Engineer: How does the starting nanobody sit on its target, a cupredoxin domain-containing protein from Burkholderiaceae?

Target: MLTLHFLRARAPRVFKVHARRFTFTPDHIALAPHESVVFEVTSQDTTMGFSIPQFGVRADVPPGAVVRVAATAGDAGNVEFLCNIFCGSRHESMNGVIVVG

Starting design: EVQLQESGGGLVQAGGSLRLSCAASGSSFSKSSLGWYRQAPGKQREVVAVIYISGYTQYVDSVKGRFTISRDNAKNTVYLQMNSLKPEDTAVYYCNVRNLLYGRYNEWGKGTLVTVSS

Structure prediction before any mutation:
């Protein structure tokens, strides 16, 4: 019966994240420590960035696409996600927070 | 609430350096993203540099390699070290504190003028 436990991996939670200038929605996400998740990221206006430097993940998100980003949470703490693209001379910073705990 | 006070602006010759400081009052500084923005006469305010809670930094391309943003959470202060200054860097510089965890706020300082002469 040992082999059945190796095959019983659970599907990761999916978080839908929408980017527009200059906001992520939602901008707060809660994860359990070491939880595996998939972010489904969309962009309204222009190509936006979706980056979580502390998780080592990054994606560009063209408008009209759904970009899937797999990530695994670390230890408990606060983690930022951000747009790593400054758009033109008017770009504001964009970020959200992932609370692992 | 957060109160912000910039200092360190002034007149400097091209090629020179300045260090801007922005002291914040308030209890959630260490949990905030911090930024420097600038506005030249007749132009819209633009981002210069951002430092996130994790310490990750972003810079606008025109200042990469010349400017460094840093934070001191013990002093509730964000800094902008500006080296190799150019006349194009002349602007009013504003600090910004943004917090999504504690009361959700986005606060701006009153600005400090930097003038770079040739």

Analyst: Its CDR2 lies against target Glu80 and Leu82, CDR3 reaches target Asp27, His28 and the stretch from Ser93 to Val97, and framework Val47 rests on target Phe86. Numbering is sequential along each chain. All structures and binding effects here are computed, so experiments could show something different.

Engineer: What does I53F in CDR2 do?

Analyst: It is predicted to boost binding and is carried forward. Phenylalanine keeps isoleucine's packing and backbone hydrogen bond with target Glu80, and adds target Asn78 and Val79. The broad ring probably covers this strand more fully.

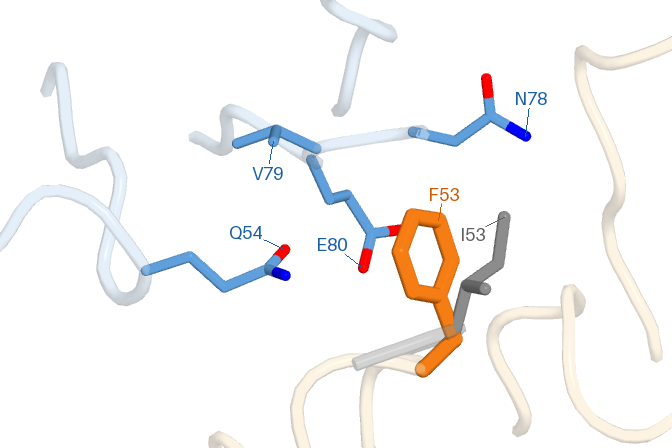
I53F near target Asn78, Val79 and Glu80, with the old side chain gray, the new one orange and target residues blue. The close-ups each come from a single predicted structure, whose polar contacts are dashed; the description keeps to bonds found in a majority of the models.

Engineer: And F53A at the same position?

Analyst: It is expected to reduce affinity. The backbone bond to target Glu80 survives, but a methyl group cannot reproduce the ring's packing along target Asn78 to Glu80.

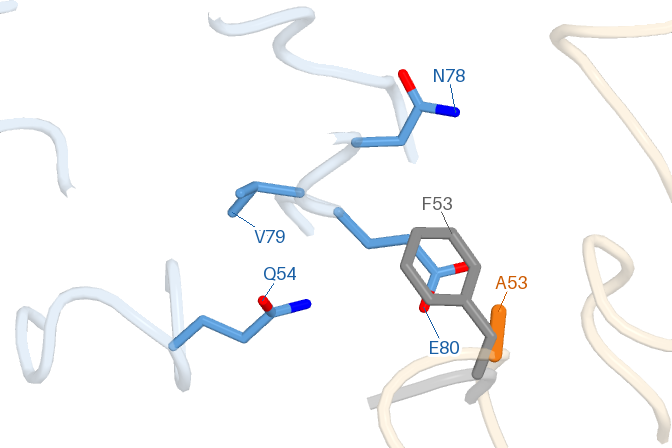
F53A beside target Asn78, Val79 and Glu80.

Engineer: What about Y56D, also in CDR2?

Analyst: It is predicted to be damaging. Tyrosine leans on target Pro53 and Leu82, whereas aspartate reaches only Pro53. A charge may be poorly suited to this nonpolar patch.

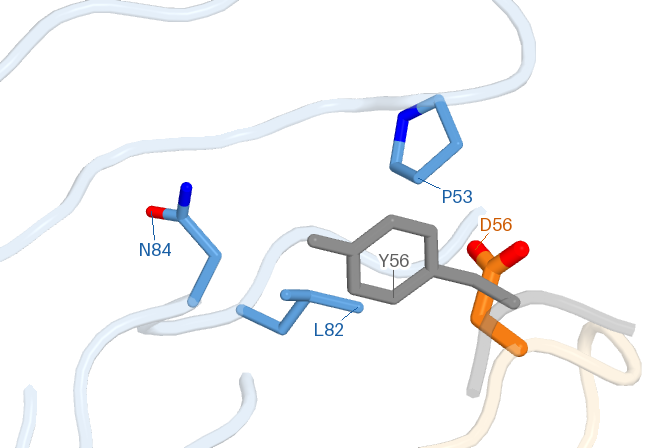
Y56D near target Pro53 and Leu82.

Engineer: How does F53L fare?

Analyst: It is predicted to diminish binding, so the binder keeps Phe53. Leucine holds target Glu80 but loses Asn78 and Val79, resembling the original isoleucine. Hydrophobicity alone seems insufficient without the ring's reach.

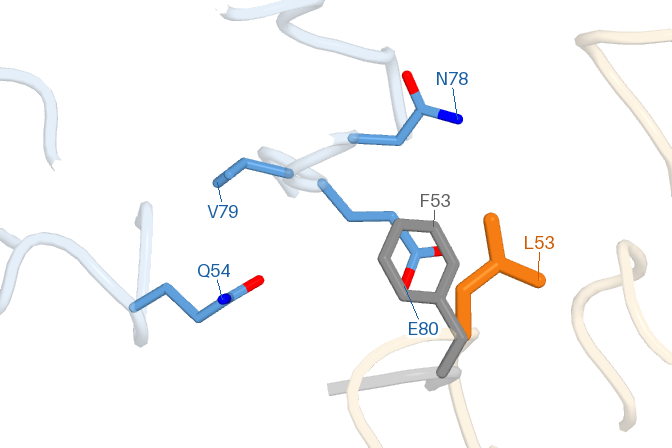
F53L beside target Asn78, Val79 and Glu80.

Engineer: What happens with F53Y, S54M, Y56Q and R98S together?

Analyst: They are predicted to be severely damaging. The original residues touch the target's Asn78 to Glu80 strand, Gln54, Pro53 and Leu82, while Arg98 in CDR3 hydrogen-bonds to target Ser93. The variant has no reliable placement, so no single edit can be blamed.

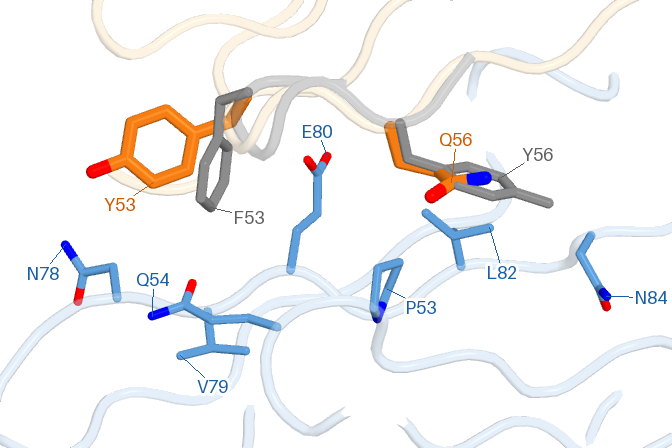
F53Y and Y56Q near target Pro53, Glu80 and Leu82.

Engineer: And the combination S33N, Y56H, R98T and R104I?

Analyst: It is expected to reduce affinity sharply. It alters all three CDRs, replacing residues that hydrogen-bond to target Asn95, Ser93 and His28, pair with Asp27, and cover Pro53 and Leu82. The binding geometry is too uncertain to say which contacts survive.

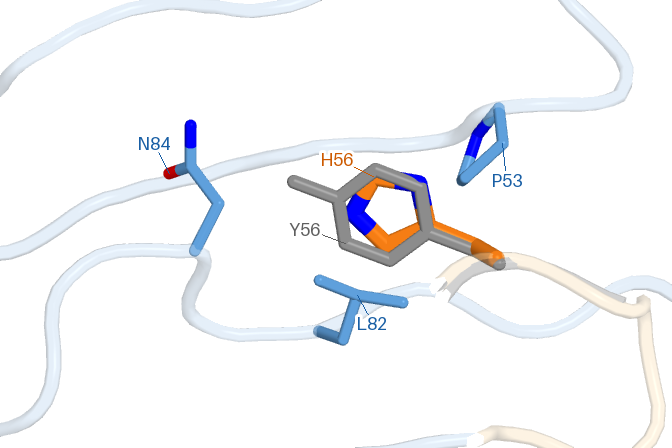
Y56H near target Pro53 and Leu82.

Engineer: What of Y52K, S54E, Y59F and L101I?

Analyst: This set is predicted to diminish binding greatly. Beforehand, binder Tyr52 spans target Glu80, Leu82, Ser93 and Asn95, and binder Leu101 meets target Asn78 and Val97. Putting two charges into CDR2 may disrupt its fit, but there is no dependable pose to support that explanation.

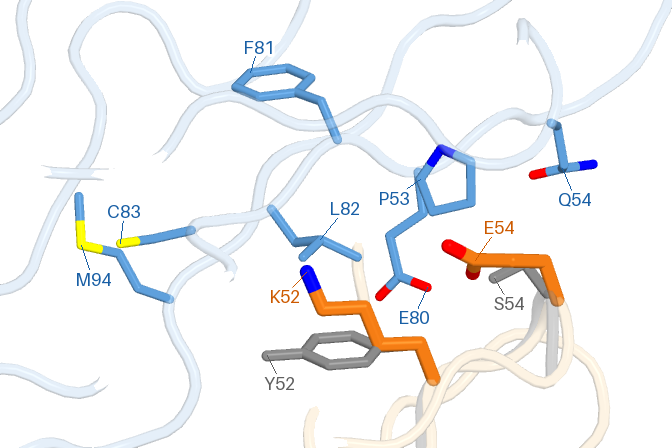
Y52K and S54E laid onto the earlier pose, near target Gln54, Glu80 and Leu82.

Engineer: What does Y56F do alone?

Analyst: It is predicted to be tolerated, without a gain, so binder Tyr56 stays. Phenylalanine keeps target Pro53 and loses Leu82, just as aspartate does. Aspartate's penalty therefore probably reflects its charge or missing ring more than that lost contact.

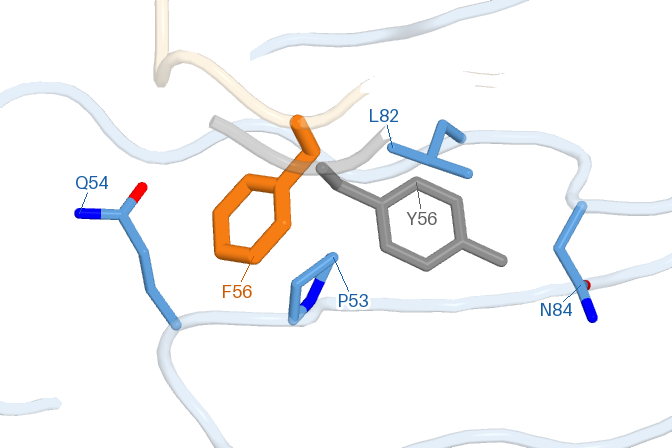
Y56F near target Pro53 and Leu82.

Engineer: How about K31T in CDR1?

Analyst: It is expected to enhance affinity and joins I53F in the best design so far. Neither lysine nor threonine touches the target consistently, so the contacts leave this gain unexplained.

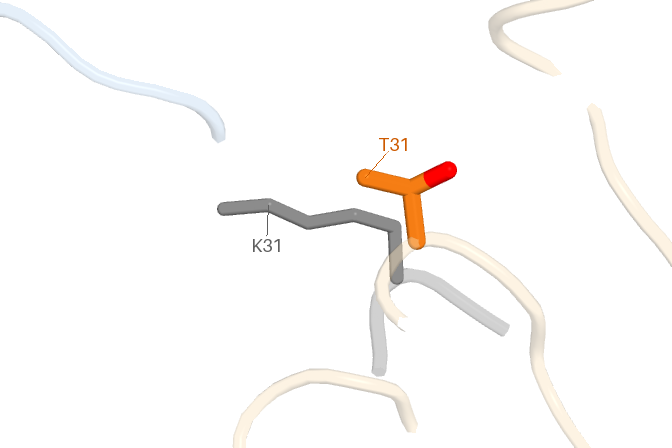
K31T, with no target residue close enough to draw.

Engineer: And S33T in the same loop?

Analyst: Predicted binding is essentially unchanged, and the edit is set aside. Both side chains offer a hydroxyl, and both hydrogen-bond to target Asn95.

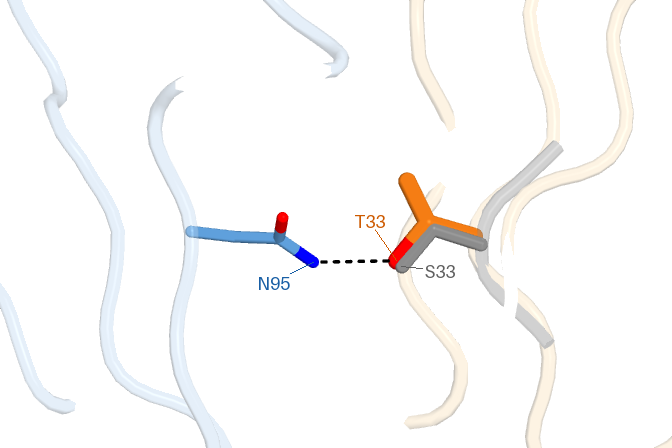
S33T beside target Asn95.

Engineer: What comes of Y52P, F53S, L100Y and N106H?

Analyst: Together they are predicted to be highly damaging. CDR2 loses two rings around target Glu80, while CDR3 changes where it covers target Asn95 to Val97 and grazes Glu92. Losing the rings is a plausible cause, though no credible complex emerges and the edits cannot be separated.

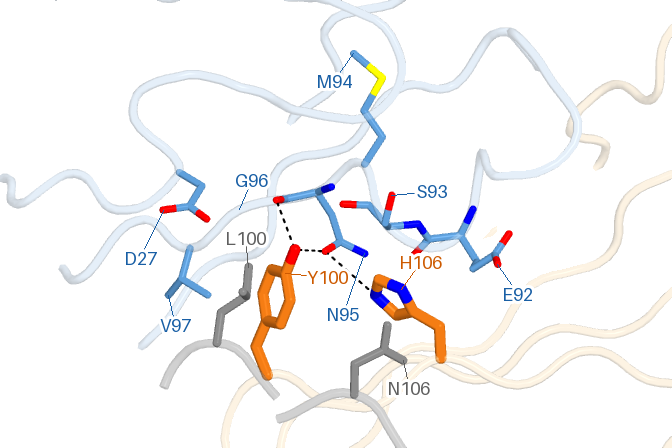
L100Y and N106H near target Glu92, Asn95 and Val97.

Engineer: What about Y59F by itself?

Analyst: It is predicted to be neutral and is not adopted in this round. Either ring at this CDR2 position only brushes target Phe86, so the hydroxyl appears dispensable.

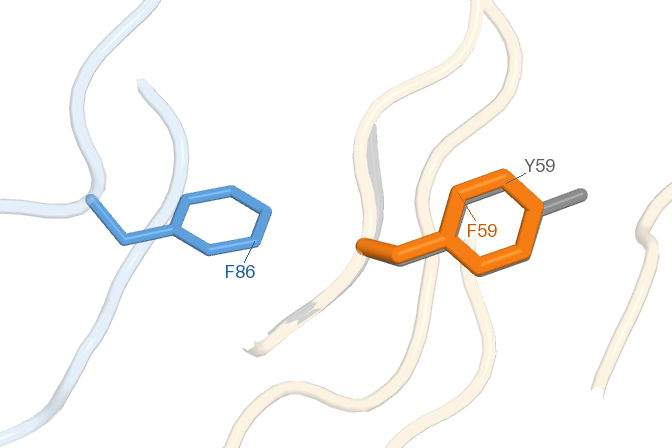
Y59F near target Phe86.

Engineer: How do S33A, V50A, R98V and Y102S fare together?

Analyst: They are expected to reduce affinity substantially. The edits remove the hydroxyl that bonds to target Asn95 and the charge that pairs with target Glu92, and shorten a side chain against target Phe86. These losses may add up, but the variant cannot be placed with confidence.

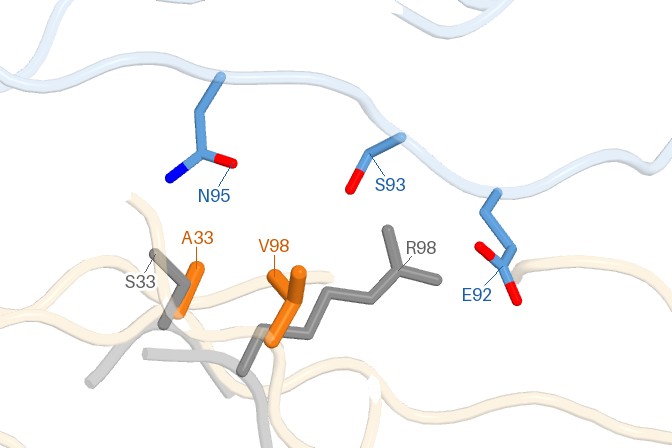
R98V and S33A laid onto the earlier pose, near target Glu92, Ser93 and Asn95.

Engineer: What does Y52E do in CDR2?

Analyst: It is predicted to diminish binding. Glutamate still touches target Glu80 and Leu82, and trades packing against Asn95 for a hydrogen bond. However, binder Ser54 loses its backbone bond to target Glu80, binder Gln58 its bond to target Cys83, and binder Leu100 its contact with target Val97. Repulsion from Glu80 may unsettle the interface.

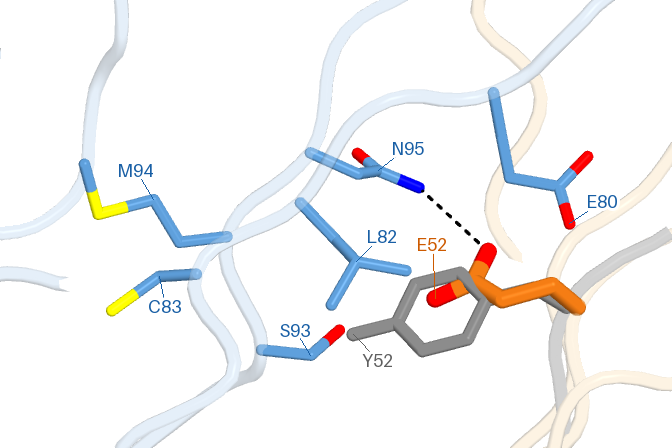
Y52E near target Glu80, Leu82 and Asn95.

Engineer: And R98K in CDR3?

Analyst: It is predicted to be tolerated, leaving the best design so far unchanged. Lysine keeps the hydrogen bond to the backbone of target Ser93, but target Glu92 loses its salt bridges to this position and to binder Arg45. Those bridges seem not to be essential.

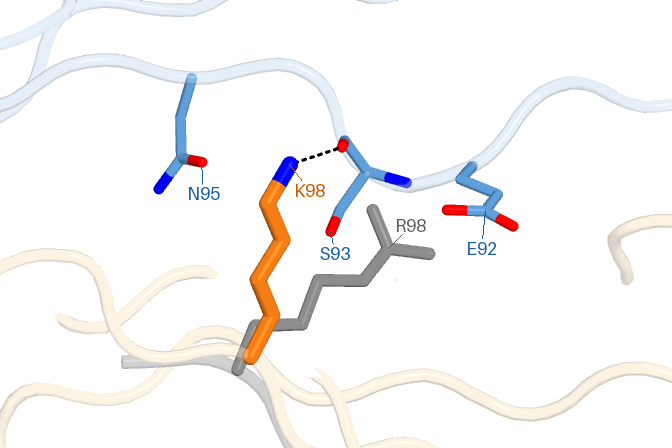
R98K near target Glu92 and Ser93.

Engineer: What happens when S33T, Y59F, R98K and L100S are combined?

Analyst: The combination is predicted to be advantageous, and all four edits are carried forward. Binder Ser100 gives up leucine's backbone bond to target His28 and its packing along Asn95 to Val97. Binder Thr33 keeps its bond to target Asn95 and gains contact with Ser93, binder Lys98 engages target Glu92 and Ser93, and binder Phe59 remains peripheral.

Elsewhere, framework Glu46 and Val47 pick up target Ser89, the latter through a bond between backbones, and binder Tyr52 gains target Ser93. Binder Tyr37 and Arg45 release target Glu92, and Tyr37 also lets go of Ser93. The nanobody may be settling differently, but L100S never appears alone, so the credit belongs to the set.

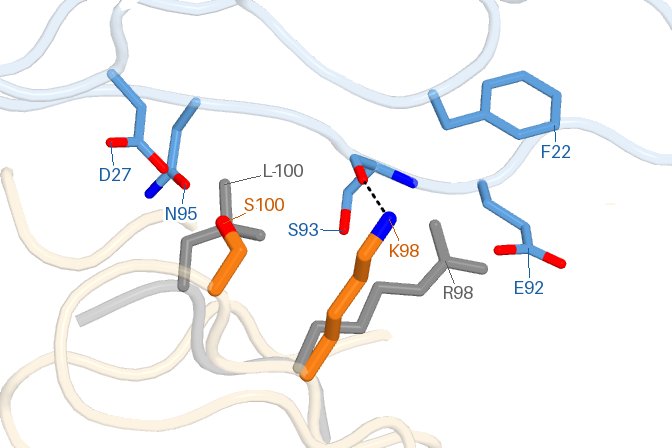
L100S and R98K near target Asp27, Glu92, Ser93 and Asn95, with the old binder laid onto the new pose.

Engineer: What about L101Y in CDR3?

Analyst: It is expected to reduce affinity. Leucine lies across target Asp27, His28 and Asn95 to Val97. Tyrosine keeps His28 and Val97, reaches target Val99 and hydrogen-bonds to target Asn78, but leaves the rest. Although binder Tyr37 regains its contacts, the framework loses target Ser89, suggesting that the larger ring shifts the binder.

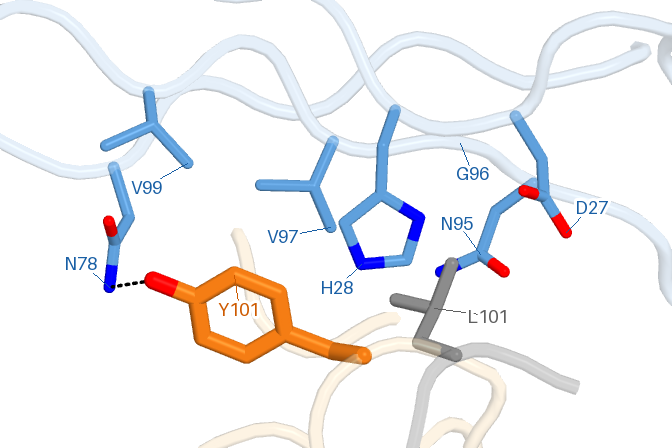
L101Y near target His28, Asn78, Val97 and Val99.

Engineer: And Q58R in CDR2?

Analyst: It is predicted to be damaging. Both residues bond to the backbone of target Asn84 and lie against Asn84 and Phe86, so the local contacts do not explain it. Binder Tyr52 loses target Asn95, which may indicate an indirect disturbance.

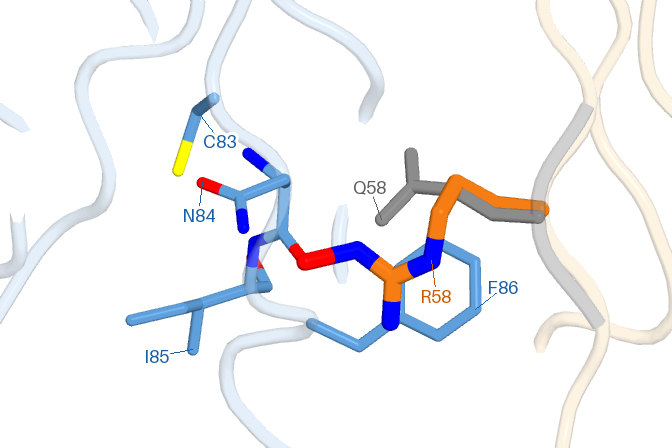
Q58R near target Asn84 and Phe86.

Engineer: Which design is best overall, and what does this target want?

Analyst: The best carries K31T, S33T, I53F, Y59F, R98K and L100S. It is predicted to bind far better than the starting design, with a confidently modelled interface.

Final design: EVQLQESGGGLVQAGGSLRLSCAASGSSFSTSTLGWYRQAPGKQREVVAVIYFSGYTQFVDSVKGRFTISRDNAKNTVYLQMNSLKPEDTAVYYCNVKNSLYGRYNEWGKGTLVTVSS

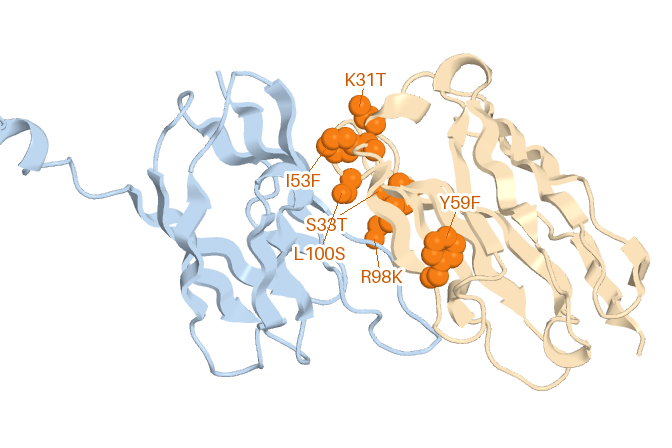
The final complex, with the target pale blue, the binder pale orange and side chains that differ from the start as orange spheres.

The predictions favor an aromatic CDR2: Tyr52 over target Glu80, Leu82, Ser93 and Asn95, Phe53 against target Glu80 and Val97, and tyrosine or phenylalanine at position 56 beside target Pro53. Hydrogen bonds come from a small hydroxyl residue at binder position 33 to target Asn95, binder Ser54 to target Glu80, and binder Gln58 to target Asn84. In CDR3, they favor lysine or arginine at 98 near target Glu92 and Ser93, and leucine at 101 across target His28 and Val97. Binder Val47 and Val50 cover target Phe86, and binder position 100 can be small, at least with its accompanying edits.

On the binder, the predictions argue against acidic residues at 52 or 56, aliphatic residues at 53, arginine at 58, tyrosine at 101, and changing the chemistry of several interface residues at once.